The target was a cyanophage baseplate Pam3 plug gp18 domain-containing protein from Gammaproteobacteria.

Target sequence: MKRIPISSEPLQEQSFDFAGRRLRLTLRYNSIGDHWAFDLLDESDNTWLAQGLTLVVGVPMLWRSTLPFFLWLDDLSGVGLDPMGGKDMGSRCLLYIGEKSEVQP

Starting minibinder: SPFSKRERKRFVEQFRREFKANGMNPSEKEAEDILDELIKKYGATTYREVLYAFARYLNLELP

This is the structural model for those sequences.
Amino acid sequence: MKRIPISSEPLQEQSFDFAGRRLRLTLRYNSIGDHWAFDLLDESDNTWLAQGLTLVVGVPMLWRSTLPFFLWLDDLSGVGLDPMGGKDMGSRCLLYIGEKSEVQP
Amino acid sequence: SPFSKRERKRFVEQFRREFKANGMNPSEKEAEDILDELIKKYGATTYREVLYAFARYLNLELP
């Protein structure tokens, strides 16, 4: 698993290399719904892999996709608490990307 | 229903986006049925609860 360095900024974007792809990740906080969402772009072919998907703690996001990787949001408190308000991302909640082959036989 | 027509429409649109990113393409009616199931069977009553319940349903509970 590789940690993606995120913050609590309500709109943030970064690009990084993973599993042979150049990825652009955008995170958005929705203050009305009090939840976070992500967009994921494969910059190598300009293909959207995800648009406006909900960030949830303890769920292998994109697991059922054909992609070789997934996103994982961890809760440092250890009880599986989803991010609340706009301040938990990047502090109590940390984001990871991992290869699916690493977590199953 | 604890949700307005506008909120239900937004949930259905969100569910379809989540499904598509995971290689599935349910109809609008199938997404509405899942929303109703989450509201009724699993006790999701707030916006956050619906979205988080759906993400868990999609990634952990589907066969």

All structures and outcomes here were computed rather than measured, so real binding may differ.

## Mutant 1: positions 51 and 52

The first mutant had valine in place of Leu51 and isoleucine in place of Tyr52, both in the binder's third helix. Leu51 had rested on target His35, while Tyr52 lay against target Thr54, Val56 and Asp82 and hydrogen-bonded to the Pro83 backbone.

Predicted binding was essentially unchanged, and the starting design remained the reference. The smaller side chains still reached target His35, Val56 and Asp82, suggesting that the tyrosine's hydrogen bond was dispensable.

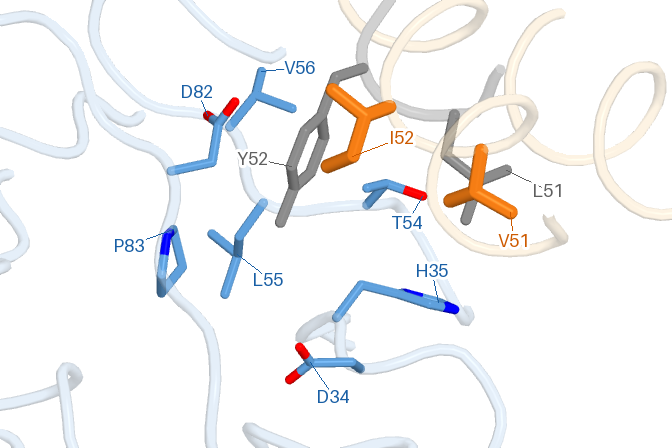
Isoleucine in place of Tyr52 and valine in place of Leu51 (old side chains gray, new orange), with target His35, Val56 and Asp82 in blue. These views use one predicted model apiece and draw its polar contacts as dashes; the discussion ignores those that don't recur across predictions.

## Mutant 2: third helix and tail

This mutant put arginine in place of Tyr52, leucine in place of Ala55, tyrosine in place of Leu60 and glutamine in place of Leu62. On the target, the first two had touched Val56, the third had grazed Val59 and Pro60, and the last had bonded to Arg64 through its backbone.

The calculation disfavored the set. Arg52 took over binder Arg56's bonds to target Asp82 and Val57, so it may have displaced a neighbor while sacrificing the tyrosine's packing.

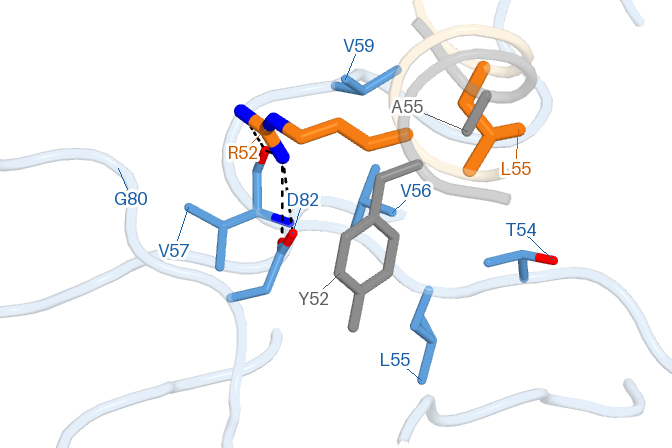
Arginine in place of Tyr52 and leucine in place of Ala55, near target Val56, Val57 and Asp82.

## Mutant 3: positions 18 and 52

Next came asparagine in place of Glu18, a first-helix residue hydrogen-bonded to target Thr54, and lysine in place of Tyr52, which had covered target Val56.

The pair was predicted to diminish binding sharply. No reliable complex emerged, though asparagine was plausibly too short to reach Thr54 and lysine too polar for Val56.

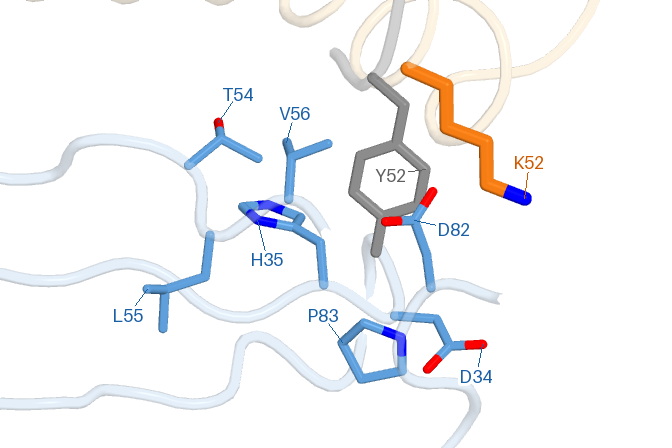
Lysine in place of Tyr52, overlaid on the reference pose beside target Thr54, Val56 and Asp82.

## Mutant 4: first and third helices

The binder received arginine in place of Gln14, leucine in place of Arg17, aspartate in place of Asn22 and tryptophan in place of Tyr52. Gln14 had bonded to the backbone of target Gly52, which Arg17 brushed; Asn22 had met target Arg64, and Tyr52 the Val56 patch.

This combination was strongly disfavored. The binder's position became uncertain, leaving the cause unresolved.

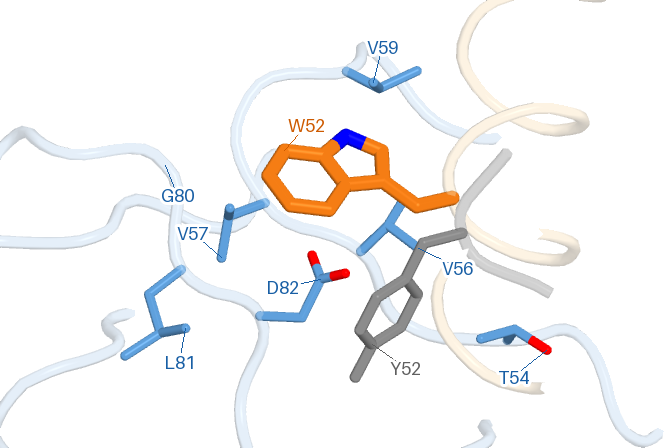
Tryptophan in place of Tyr52, near target Val56, Val57 and Asp82.

## Mutant 5: positions 22 and 52

Tyrosine went in place of Asn22, which had hydrogen-bonded to the backbone of target Arg64, along with isoleucine in place of Tyr52, over target Val56 and Asp82.

The calculation favored this mutant, which became the reference. Tyr22 nestled among target Leu53, Leu62, Arg64 and Ser65 and bonded to the Leu62 backbone, while Ile52 kept Val56 and Asp82 covered. The ring's broader contact may have helped, although neither replacement was tried alone.

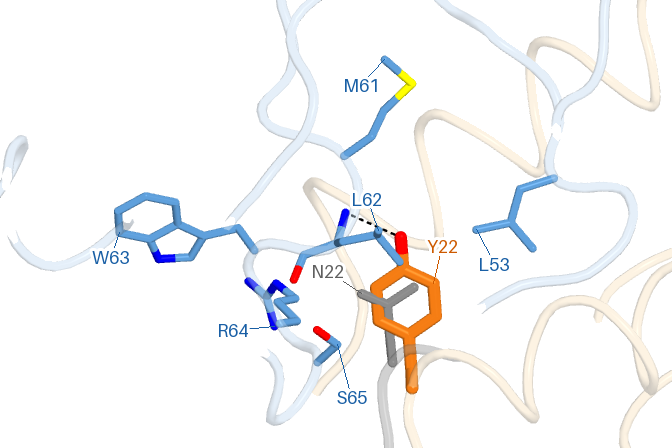
Tyrosine in place of Asn22, among target Leu53, Leu62, Arg64 and Ser65.

## Mutant 6: the C-terminal end

Here the binder had tyrosine in place of both Asn59 and Leu60, and glutamine in place of Pro63. Asn59 had contacted target Val59, Met61 and Leu62, Leu60 had met target Val59 and Arg64, and Pro63 had skimmed that arginine.

These replacements were predicted to boost binding and were carried forward. Tyr59 spread over target Val59, Pro60 and Trp63, Tyr60 leaned on Val59, and Gln63 found no lasting partner. Aromatic rings probably suited this nonpolar stretch of target loop.

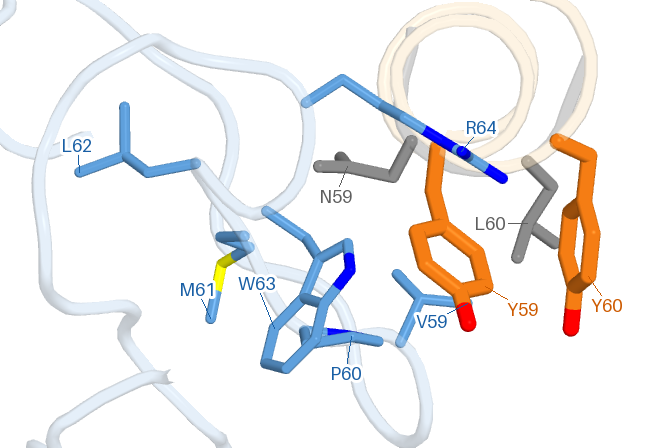
Tyrosine in place of Asn59 and Leu60, beside target Val59, Pro60 and Trp63.

## Mutant 7: positions 22 and 56

This mutant carried tryptophan in place of Tyr22, which had bonded to target Leu62, and lysine in place of Arg56, which had bonded to target Val57 and formed a salt bridge with Asp82.

Predicted binding fell steeply, and the binder could not be placed with confidence. Tryptophan may have been too bulky, or lysine unable to span both of arginine's partners.

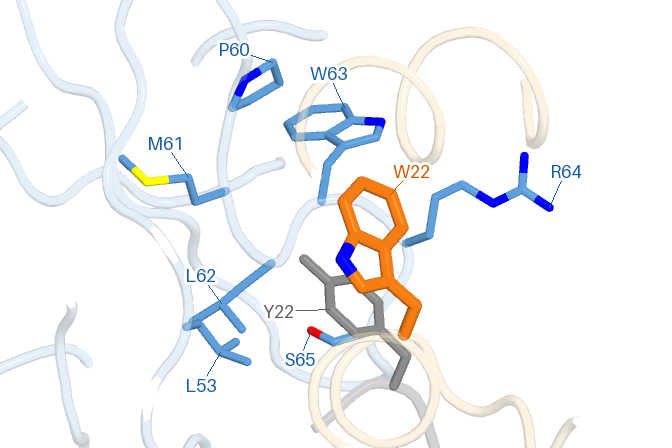
Tryptophan in place of Tyr22, near target Leu53, Leu62 and Arg64.

## Mutant 8: four scattered sites

The replacements were glutamine in place of Glu18, asparagine in place of Tyr22, and leucine in place of both Ala44 and Tyr60. Glu18 and Tyr22 had shared target Leu53, Tyr60 had touched target Val59, and Ala44 had no regular partner.

The calculation heavily disfavored them. Without a trustworthy structure, the loss could not be traced to any contact.

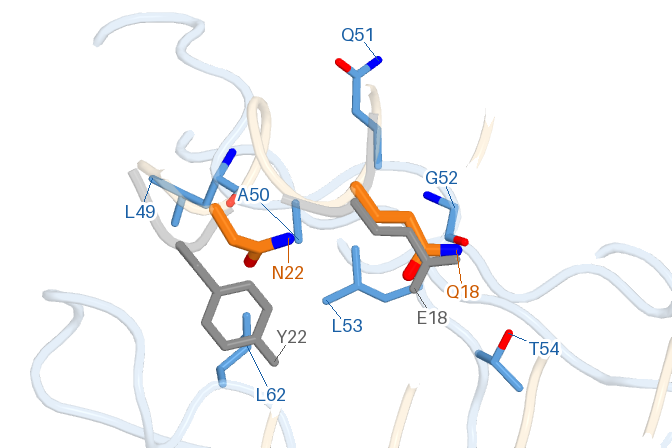
Asparagine in place of Tyr22 and glutamine in place of Glu18, overlaid on the reference pose near target Leu53, Thr54 and Leu62.

## Mutant 9: positions 48 and 51

The third helix took valine in place of Arg48 and histidine in place of Leu51. Arg48 had formed a salt bridge with target Asp34 and bonded to the Asp34 and Pro83 backbones; Leu51 had rested on target His35 and Thr54.

Binding was predicted to diminish greatly. His51 kept leucine's partners, but Val48 hardly reached the target, making the loss of arginine's charge and hydrogen bonds the likelier cause.

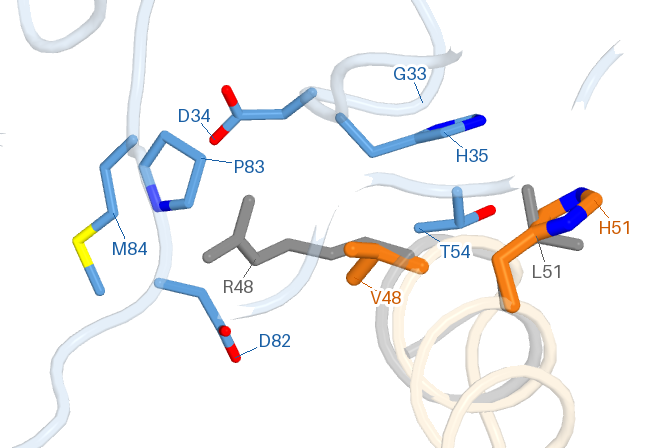
Valine in place of Arg48 and histidine in place of Leu51, near target Asp34, His35 and Pro83.

## Mutant 10: along the first helix

Methionine stood in place of Arg17, glycine in place of Ala21 and phenylalanine in place of Tyr22. Arg17 had touched target Gln51, Ala21 target Ala50 and Leu53, and Tyr22 the site around target Leu62.

The trio was strongly disfavored. Phe22 kept the ring contacts but lacked the hydroxyl to bond with Leu62, and the other two positions nearly lost touch with the target. Glycine may also have loosened the helix.

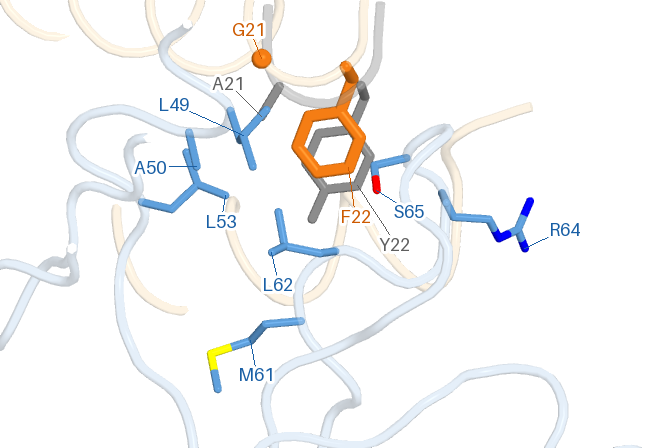
Phenylalanine in place of Tyr22 and glycine in place of Ala21, near target Ala50, Leu53 and Leu62.

## Mutant 11: two phenylalanines

Phenylalanine went in place of both Tyr22, the partner of target Leu62, and Leu58, which had only brushed target Arg64.

Expected binding dropped a long way, with no dependable binding arrangement. The missing hydroxyl or crowding at position 58 could have been responsible.

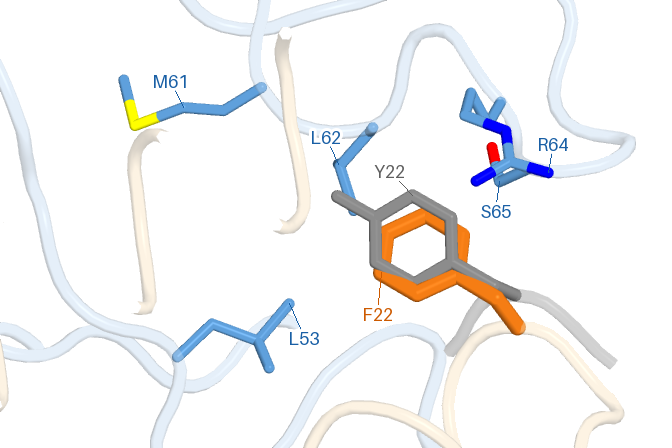
Phenylalanine in place of Tyr22, beside target Leu53, Leu62 and Arg64.

## Mutant 12: positions 22, 48 and 58

Phenylalanine again appeared in place of Tyr22 and Leu58, both neighbors of target Arg64, now with glutamine in place of Arg48, the partner of target Asp34.

This too was heavily disfavored, and its placement was doubtful. Neutral glutamine could not form a salt bridge, but the phenylalanines had fared badly without it, so its own cost was unclear.

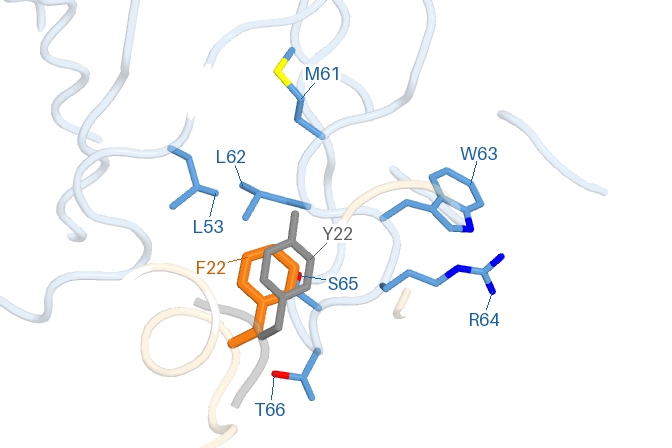
Phenylalanine in place of Tyr22, overlaid on the reference pose near target Leu53, Leu62 and Arg64.

## Mutant 13: two valines

This mutant had valine in place of both Ile52 and Ala55. Both had pressed against target Val56, with Ile52 also reaching Asp82.

The calculation predicted much diminished binding. Val55 added contact with target Thr54, but Val52 fell short of Asp82, and binder Arg56 lost its salt bridge to that aspartate. Retreating from Asp82 may have been the problem.

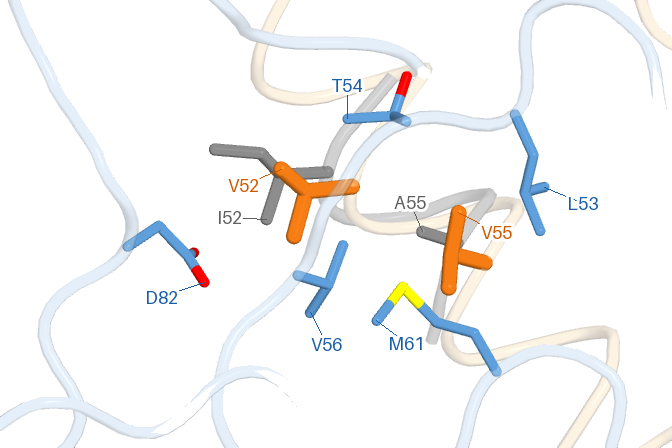
Valine in place of Ala55 and Ile52, near target Thr54, Val56 and Asp82.

## Mutant 14: positions 51 and 59

Tryptophan came in place of Leu51, which had touched target His35 and Thr54, and aspartate in place of Tyr59, which had covered target Val59, Pro60 and Trp63.

The pair was disfavored by a wide margin. Trp51 retained leucine's partners, while Asp59 bonded to the target backbone from Leu62 to Arg64 but gave up packing against Pro60 and Trp63. Those bonds perhaps could not repay the cost of burying a charge.

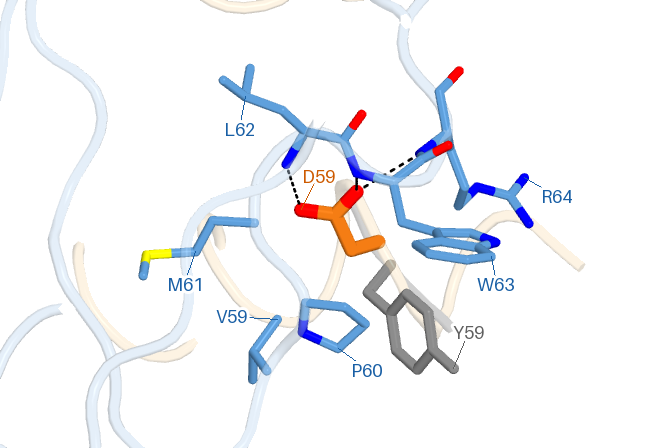
Aspartate in place of Tyr59, along the target loop from Val59 to Arg64.

## Mutant 15: position 22 and outlying sites

The binder took asparagine in place of Tyr22, aspartate in place of Gly43, leucine in place of Ala44 and arginine in place of Ala53. Only Tyr22 had consistently touched the target, around Leu53 and Leu62; positions 43 and 44 lay in a loop, and 53 in the third helix.

Favored by the calculation, this became the reference. Asn22 bonded to the backbone of target Arg64 again, binder Met24 leaned on that arginine, and binder Glu18 regained its bonds to target Thr54. The other three new residues made no stable target contact, so any contribution was presumably indirect. Tyr22 was evidently not essential.

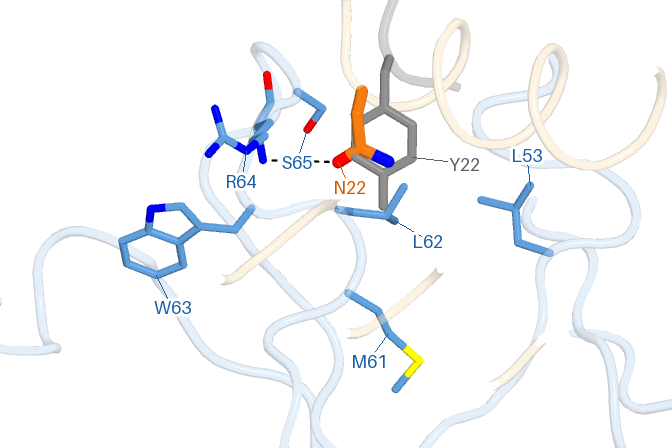
Asparagine in place of Tyr22, near target Leu53, Leu62 and Arg64.

## Mutant 16: across the interface

This mutant combined histidine in place of Glu18, glutamine in place of Asn22, arginine in place of Ile52 and lysine in place of Leu58. The first three had engaged target Thr54, Arg64 and Val56, respectively, and Leu58 had grazed Arg64.

Binding was predicted to diminish severely, and no convincing complex formed. Disrupted hydrogen bonds and a charge at position 52 were both plausible causes.

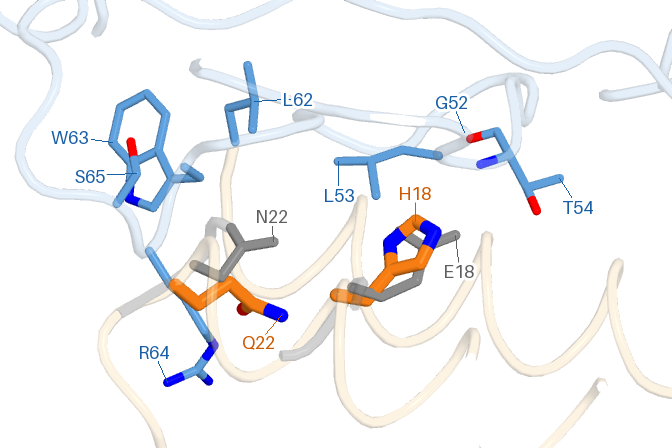
Histidine in place of Glu18 and glutamine in place of Asn22, overlaid on the reference pose near target Thr54 and Arg64.

## Mutant 17: positions 52 to 63

Leucine went in place of Ile52, valine in place of Ala55, phenylalanine in place of Tyr60 and proline in place of Gln63. The first two had shared target Val56, Tyr60 had bonded to target Gly58, and Gln63's backbone to target Arg64.

The calculation showed no clear preference, so the reference stayed. Leu52 kept target Asp82, Val55 covered Val56, Phe60 lay on target Val59 and Pro60, and Pro63 preserved the backbone bond. Packing seemed to matter more than the lost bond to Gly58.

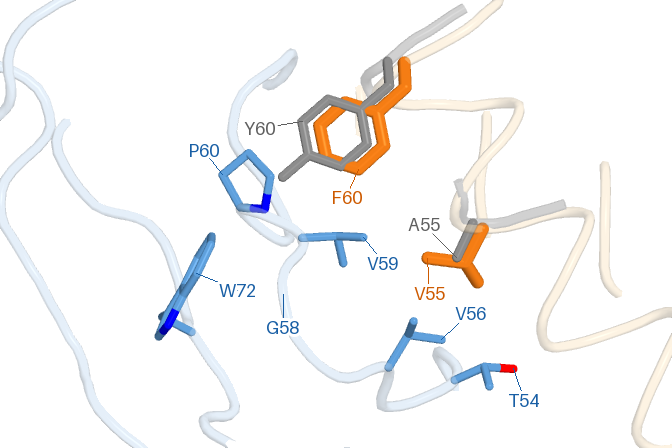
Phenylalanine in place of Tyr60 and valine in place of Ala55, near target Val56, Val59 and Pro60.

## Mutant 18: positions 17, 18 and 23

Isoleucine stood in place of both Arg17 and Glu18, with leucine in place of Gly23. Glu18 had hydrogen-bonded to target Thr54, whereas Arg17 had only skimmed target Gln51 through Leu53, and Gly23 target Arg64.

The calculation strongly disfavored the mutant and left its position uncertain. Isoleucine's inability to make glutamate's hydrogen bonds was one possible reason.

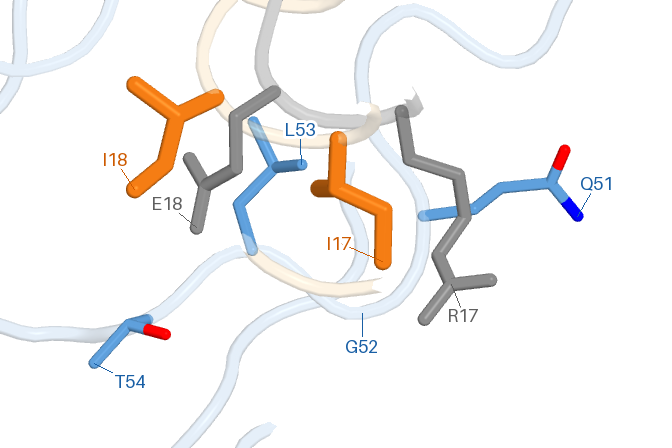
Isoleucine in place of Glu18 and Arg17, overlaid on the reference pose beside target Gln51 through Thr54.

## What the target wanted

Mutant 15 was the best design overall, with predicted binding far better than at the start. It carried Asp43, Leu44, Ile52, Arg53, Tyr59, Tyr60 and Gln63, with position 22 back at asparagine.

Final sequence: SPFSKRERKRFVEQFRREFKANGMNPSEKEAEDILDELIKKYDLTTYREVLIRFARYLYYELQ

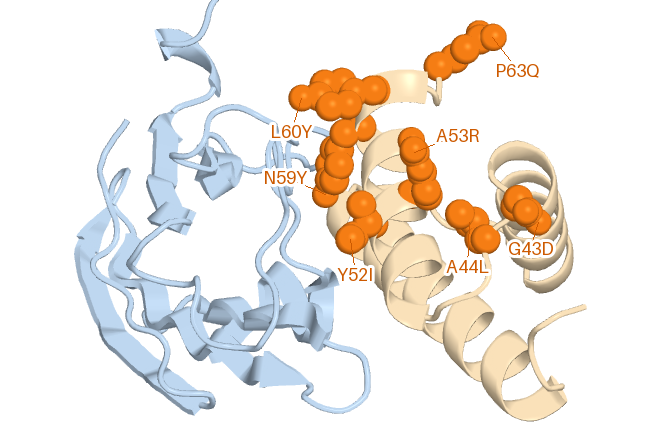
The final complex, with the target pale blue, the binder pale orange and side chains that differ from the start as orange spheres.

The predictions favored nonpolar packing held between polar anchors. On the binder, that meant leucine at 51 against target His35, isoleucine or leucine at 52 reaching target Asp82, a small residue at 55 over target Val56, and aromatic rings at 59 and 60 on the loop around target Pro60. The anchors were binder Arg48 at target Asp34, Glu18 at target Thr54, and a hydrogen-bonding asparagine or tyrosine at 22 near target Arg64.

Mutants were disfavored when they removed Glu18 or Arg48, put a positive charge at 52 or aspartate at 59, or placed phenylalanine or tryptophan at 22. Each of those replacements came with others, so they are combinations to avoid rather than proven individual faults.